Mutating a nanobody against Sm D2

How can a binder cover exposed hydrophobic side chains when charged ones lie all around them? This is the problem posed by our site on small nuclear ribonucleoprotein Sm D2, a spliceosomal protein, here from the saccharomyceta fungi. Its β-strands mix leucines and aromatic rings with lysine, arginine and glutamate, which are costly to strip of water unless they find a polar partner. All structures and binding outcomes here are computational estimates, and none has been measured.

Target sequence: MDAPDYEFSQGPLRLLATAVQQDKKVLVSLRNTHKLVASVKAFDKHCNMVLENVKEFWYDGEDGNKALRERYTAKMFLRGDSVVLVLHHE

Starting nanobody: QVQLVETGGGLVQAGGSLRLSCATSGFDFSLNAMGWYRQAPGKERELVASILGRVFTNYADSVKGRFTISRDNAKNTISLEMNSLKPDDTAVYYCNIASDSSPGRRNWGQGTQVTVSS

Numbering is sequential along each chain and follows no antibody scheme. At the start, the binder's CDR1 touches target Lys25, Phe57, Leu68 and His89, CDR2 lies across the strands around target Leu27 and Lys35, and CDR3 meets target Leu68 and Glu70. Each mutant is made from, and compared with, the best design so far, called the working design.

1. Owing to the mutation Val55 to Glu in CDR2, the complex is predicted to strengthen. Valine only grazes target Leu87, whereas glutamate packs against it. The longer side chain may supply the necessary reach while leaving its charge in water. Binder Arg54 stops packing on target Glu90, and binder Phe56 leaves target Ser29, but the gain evidently outweighs these losses. This mutant becomes the working design.

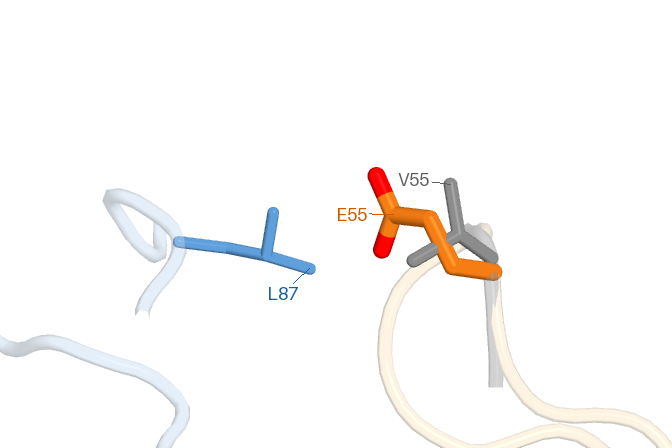
Val55 to Glu beside target Leu87, with the old side chain gray, the new one orange and target residues blue, as in all the close-ups. Each close-up shows one of several predicted models, with close polar atoms joined by dashes; a bond that most other predictions lack is treated as absent in the text.

2. The predicted effect of Asn58 to Ser, also in CDR2, is neutral. Both side chains rest against target Tyr59, so this contact does not seem to need the asparagine amide. The working design keeps Asn58.

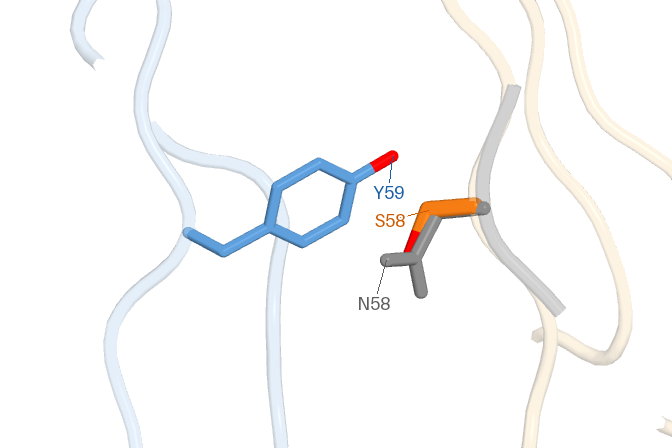
Asn58 to Ser beside target Tyr59.

3. Ser50 to Arg and Leu52 to Trp in CDR2, with Asp100 to Phe in CDR3: by prediction, a far worse binder. Previously, Ser50 hydrogen-bonds to target Tyr59, Leu52 packs on target Leu27, Lys35 and Phe57, and Asp100 pairs its backbone with that of target Leu68. The mutant cannot be placed on the target with confidence. Three larger side chains may overcrowd the interface, though none can be singled out, and all are dropped.

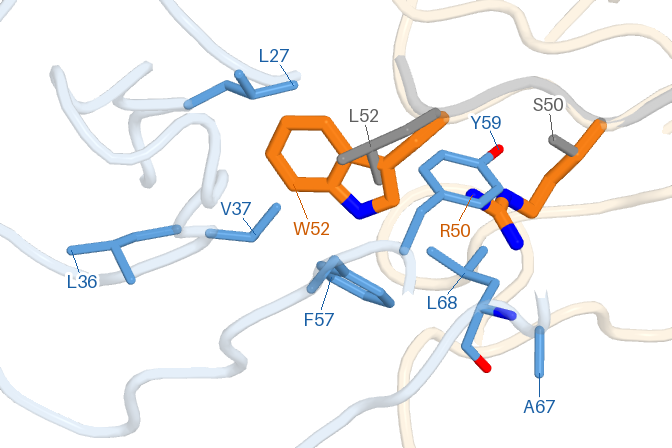
Leu52 to Trp and Ser50 to Arg, laid onto the earlier pose near target Leu27, Val37, Phe57, Tyr59 and Leu68.

4. The Phe56 to Ser mutant, altered in CDR2, is expected to be much less able to bind. The phenyl ring spans target Leu27, Lys35 and Leu87, but serine reaches only Lys35, and binder Glu55 also loses its hold on Leu87. Leaving these target leucines uncovered probably accounts for the cost. Phe56 stays.

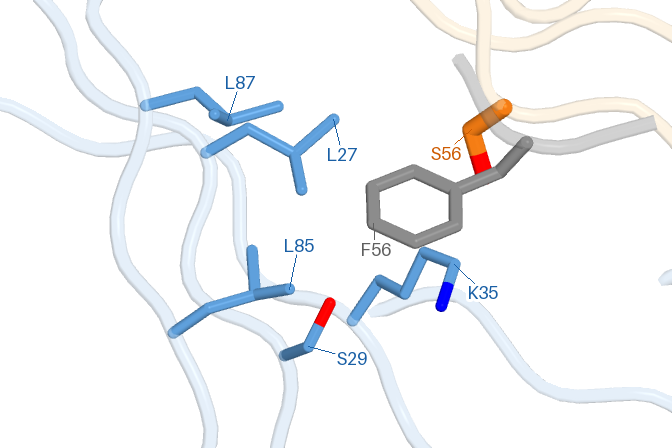
Phe56 to Ser among target Leu27, Ser29, Lys35, Leu85 and Leu87.

5. Ser99 to Asn in CDR3 leaves the nanobody a weaker binder in the model. Serine packs on target Leu68 and Glu70 and hydrogen-bonds to Glu70. Asparagine keeps its Glu70 contacts but trades Leu68 for target Phe57. Since the hydrogen bond survives, the likelier problem is how the larger side chain fits. We keep serine.

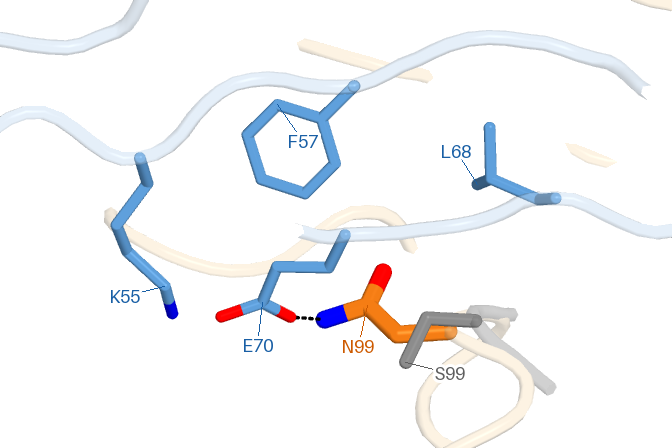
Ser99 to Asn near target Lys55, Phe57, Leu68 and Glu70.

6. With Asn32 changed to Tyr in CDR1, the modelled complex weakens. Asparagine hydrogen-bonds to target Lys55, while tyrosine scarcely reaches that residue. A well-placed polar contact appears to have been exchanged for a ring with little to pack against, and the mutation is not kept.

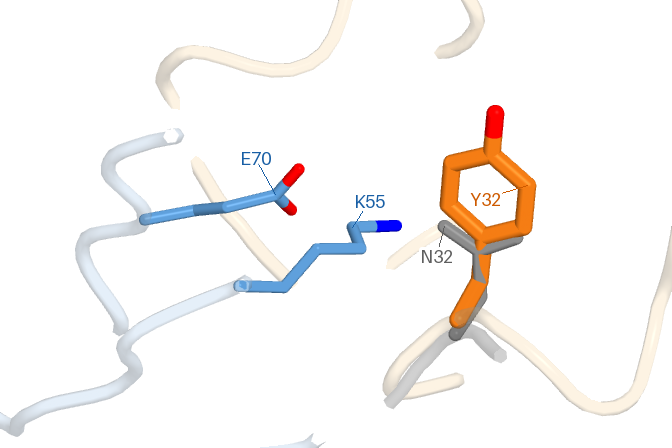
Asn32 to Tyr near target Lys55 and Glu70.

7. The combined effect of Leu52 to Lys, Glu55 to Asp and Asn58 to Val, all in CDR2, is computed to be severely detrimental. The original residues pack on target Leu27, Lys35 and Phe57 (from position 52), Leu87 (from 55) and Tyr59 (from 58). No reliable pose emerges for the mutant. A lysine on a largely nonpolar patch, next to target Lys35, is a plausible liability, but its share cannot be separated from the others. The working design stands.

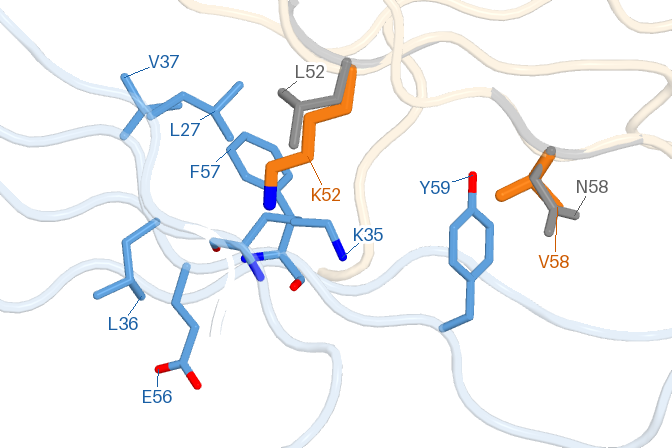
Leu52 to Lys and Asn58 to Val, laid onto the earlier pose near target Leu27, Lys35, Val37, Phe57 and Tyr59.

8. Ser99 to Val in CDR3: probably a worse binder, according to the prediction. Valine packs on target Phe57 and Glu70, giving up both the Leu68 contact and the hydrogen bond to Glu70. Asparagine makes the same move from Leu68 to Phe57, which suggests that serine's small size matters as well as its polarity. Ser99 remains.

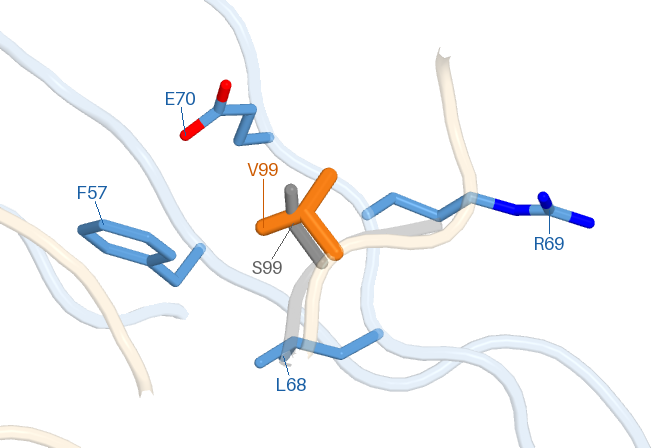
Ser99 to Val near target Phe57, Leu68, Arg69 and Glu70.

9. Changing Asp100 to Leu in CDR3 is predicted to leave the nanobody far less able to bind. The backbone hydrogen bond to target Leu68 persists, and leucine adds packing on target Ala67, so the contacts do not explain the loss. One possibility is that a negative charge is valuable close to target Arg69. Asp100 is retained.

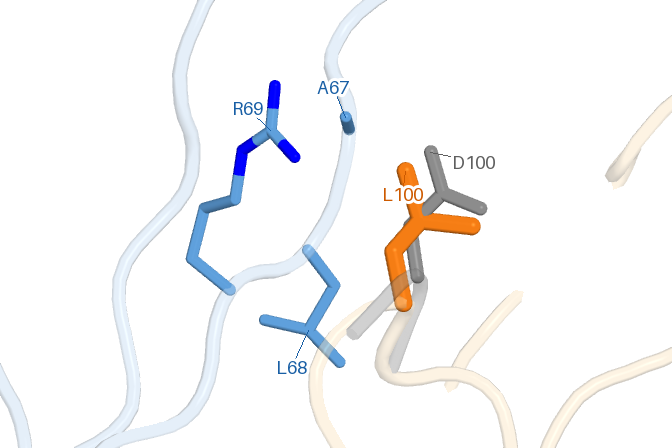
Asp100 to Leu beside target Ala67, Leu68 and Arg69.

10. Phe56 to Leu in CDR2 yields a much weaker predicted binder. Leucine still covers target Leu27 and Lys35 but falls short of Leu87, from which binder Glu55 again comes away. Hydrophobicity alone seems insufficient here, and the breadth of the ring is probably needed to span the patch. We keep phenylalanine.

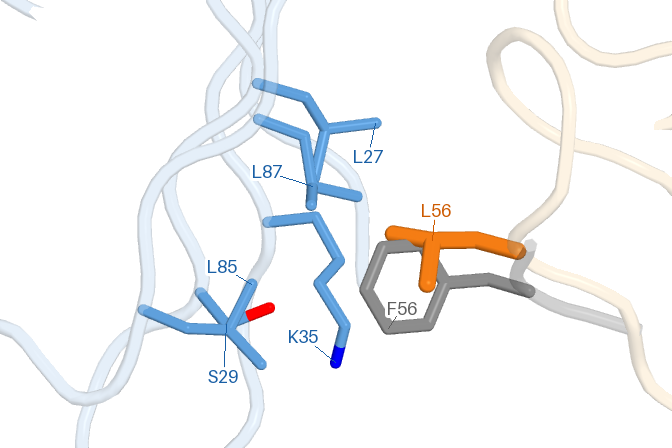
Phe56 to Leu among target Leu27, Ser29, Lys35, Leu85 and Leu87.

11. After Ser101 to Ala in CDR3, the complex is expected to hold about as well as before. Alanine packs on target Glu70, which serine only brushes, and the binder's framework residue Asn73 gains a hydrogen bond to the backbone of target Glu90. Extra contacts need not add up to a better design, and this mutation is not carried forward.

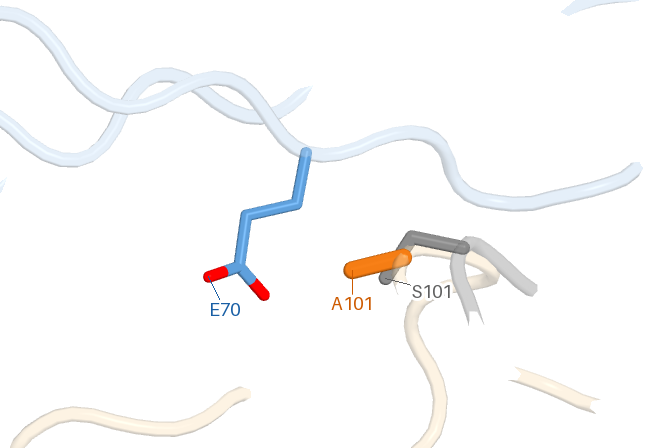
Ser101 to Ala beside target Glu70.

12. The computed effect of Leu52 to Ile in CDR2 is favorable. Leucine packs on target Leu27, Lys35 and Phe57. Isoleucine lets go of Leu27, keeps Lys35 and Phe57, and picks up Tyr59 and Leu68. The two side chains are isomers, so the benefit probably comes from shape, with a branch nearer the backbone fitting this aromatic and aliphatic surface better. Ile52 joins Glu55 in the working design.

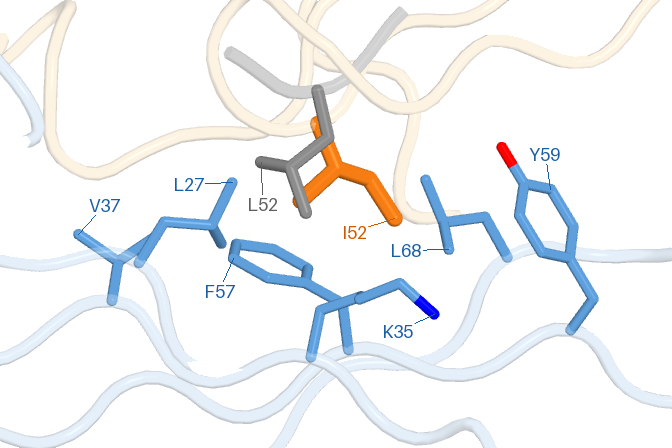
Leu52 to Ile among target Leu27, Lys35, Val37, Phe57, Tyr59 and Leu68.

13. Leu31 to Asp in CDR1, with Glu55 to Leu and Phe56 to Gln in CDR2: a far worse binder, as modelled. Asp31 replaces packing on target Lys25 with a salt bridge and also engages target Lys55. Leu55 loses target Leu87, while Gln56 trades target Lys35 for Leu87 and keeps Leu27. The whole pose shifts, bringing binder Ala33 and Tyr37 to target Leu68 but breaking the contacts of binder Asn32 with target Lys55, Ile52 with target Leu68, and Ser99 with target Glu70. Losing the phenyl ring is a reasonable suspect, given the single mutants, although it is not isolated here. None of the three is kept.

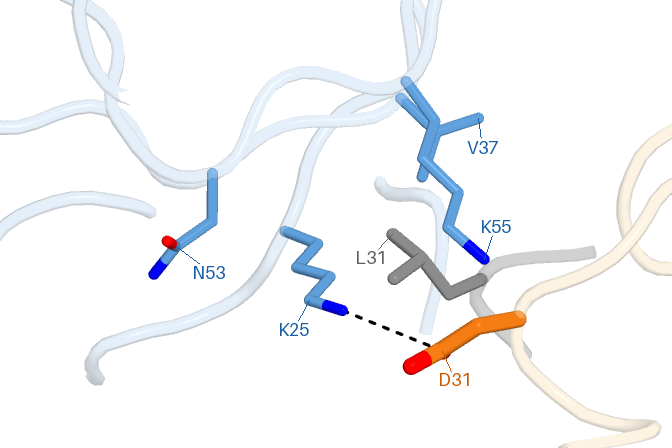
Leu31 to Asp near target Lys25, Val37, Asn53 and Lys55.

14. The Arg105 to Gly mutant, altered in CDR3, is predicted to be about as able to bind as the working design. Neither residue makes lasting contact with the target, which likely explains why so drastic a change matters so little. Arg105 stays.

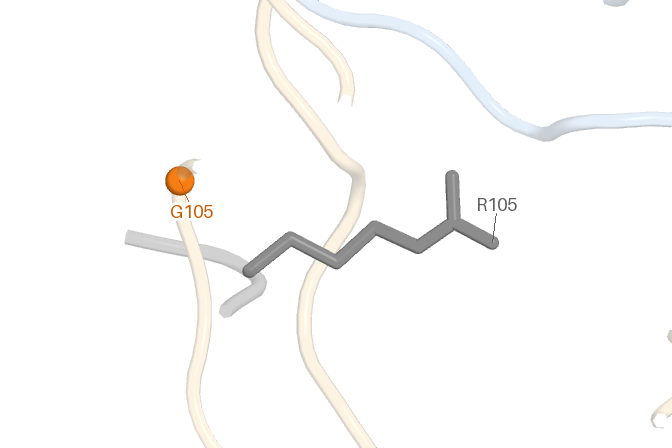
Arg105 to Gly, with the old binder laid onto the new pose and no target residue close enough to draw.

15. Arg106 to Leu in CDR3 leaves an equally good predicted binder. Arg106 hydrogen-bonds to the backbone of target Leu68 in the starting design, but by now it has no stable contact, and leucine makes none either. Binder Ser101 loses a hydrogen bond to the backbone of target Glu70 at no evident cost. The working design is unchanged.

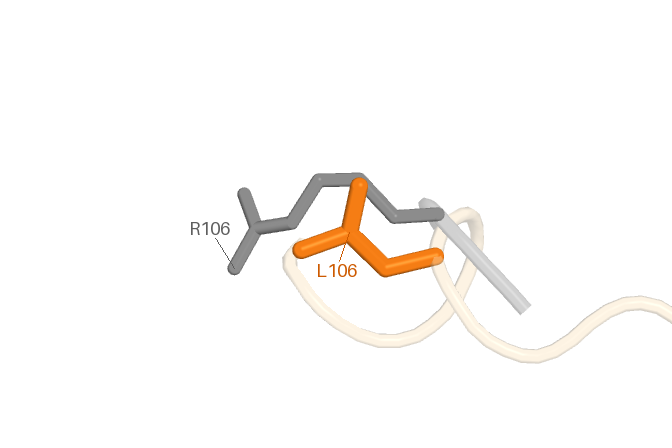
Arg106 to Leu, with no target residue close enough to draw.

16. Owing to Thr57 to Pro and Asn58 to Asp in CDR2, together with Gly104 to Leu in CDR3, the modelled complex strengthens. Asp58 preserves the packing on target Tyr59 and adds a salt bridge to target Lys66. Positions 57 and 104 make no persistent target contact before or after. The salt bridge is the most visible explanation, but proline and leucine could also help by restricting the backbone, so the credit belongs to the set. All three enter the working design.

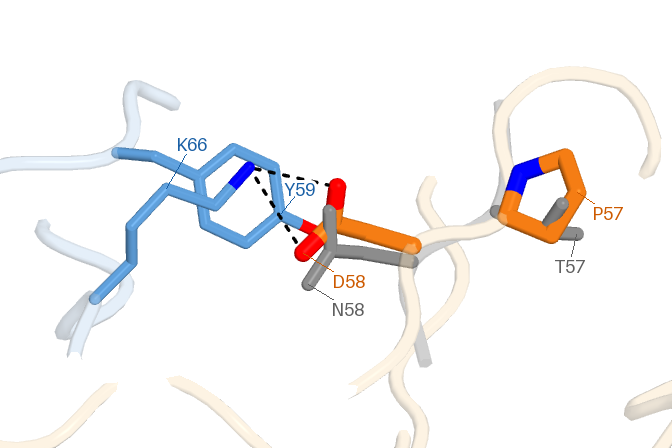
Asn58 to Asp and Thr57 to Pro near target Tyr59 and Lys66.

17. The effect of Phe56 to Glu in CDR2 is predicted to be strongly detrimental. With the ring gone from target Leu27, Lys35 and Leu87, the model finds no convincing arrangement for the complex. Glutamate could in principle pair with Lys35, but placing a charge against the leucines probably costs far more. Phe56 is retained.

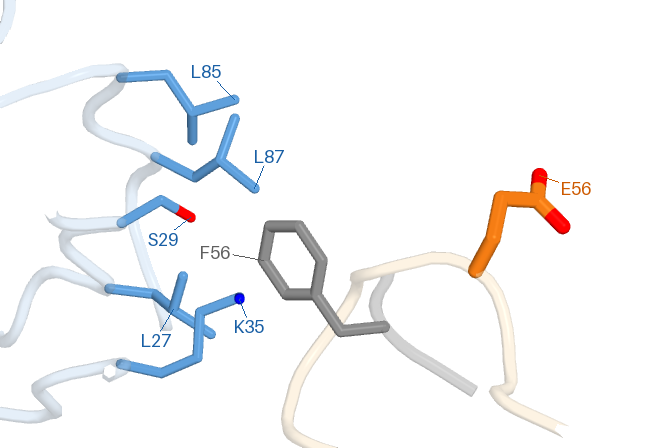
Phe56 to Glu among target Leu27, Ser29, Lys35, Leu85 and Leu87.

18. Ala98 to Tyr in CDR3: in all likelihood a much worse binder, by computation. Tyrosine packs on target Leu68, which alanine hardly meets. However, binder Leu31 loses its backbone hydrogen bond to target Lys55, and binder Ser50 and Asp58 both lose target Tyr59. The ring may act as a wedge, gaining a local contact while prying the other loops away. We keep alanine.

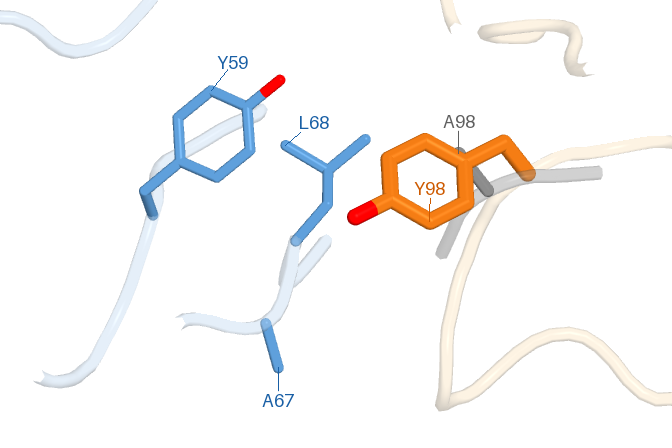
Ala98 to Tyr near target Tyr59, Ala67 and Leu68.

19. Leu31 to Val in CDR1, with Arg54 to Gln and Phe56 to Leu in CDR2, is expected to leave the nanobody much less able to bind. Val31 keeps target Lys25 and packs on Lys55 but loses the backbone hydrogen bond there. Gln54 gives up the salt bridge to target Glu90, and Leu56 again misses target Leu87. Although binder Ala98 gains packing on target Leu68, binder Asn73 parts from target Glu90, and Asp100 loses its packing and salt bridge with target Arg69. Phe56 to Leu is very costly alone, so the other two mutations cannot be judged. All are discarded.

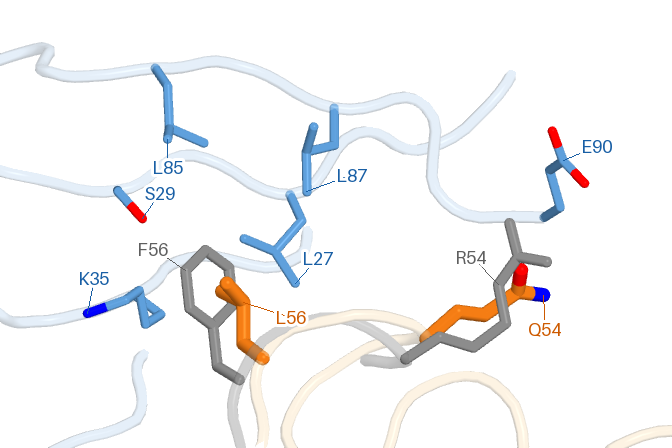
Phe56 to Leu and Arg54 to Gln near target Leu27, Lys35, Leu85, Leu87 and Glu90.

The best design overall is mutant 16, which carries Leu52 to Ile, Val55 to Glu, Thr57 to Pro, Asn58 to Asp and Gly104 to Leu. Its interface is modelled with confidence, and it is predicted to bind far better than the starting nanobody.

Final nanobody: QVQLVETGGGLVQAGGSLRLSCATSGFDFSLNAMGWYRQAPGKERELVASIIGREFPDYADSVKGRFTISRDNAKNTISLEMNSLKPDDTAVYYCNIASDSSPLRRNWGQGTQVTVSS

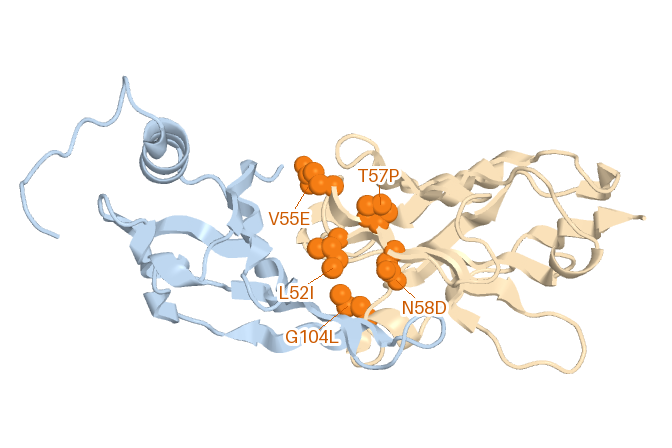
The final complex, with the target pale blue, the binder pale orange and side chains that differ from the start shown as orange spheres.

What does this target want from a binder? The predictions favor a nonpolar center supplied by CDR2. Phe56 should span target Leu27, Lys35 and Leu87, and Ile52 suits the surface formed by target Lys35, Phe57 and Tyr59. Beside them, Glu55 is preferred to valine for reaching target Leu87.

Around that center, the predictions favor polar residues matched to their neighbors: Asn32 for target Lys55, a small Ser99 for target Glu70, and Asp100, which pairs with the backbone of target Leu68 and forms a salt bridge with Arg69 in the final model. That model also links binder Ser50 to target Tyr59, Arg54 to target Glu90, and Asp58 to target Lys66, though these contacts are not tested individually.

The changes to avoid, by these predictions, are smaller or charged replacements for Phe56, bulkier side chains at binder positions 32, 98 and 99, and a hydrophobic substitute for Asp100. The mutations tried at binder positions 101, 105 and 106 make little predicted difference.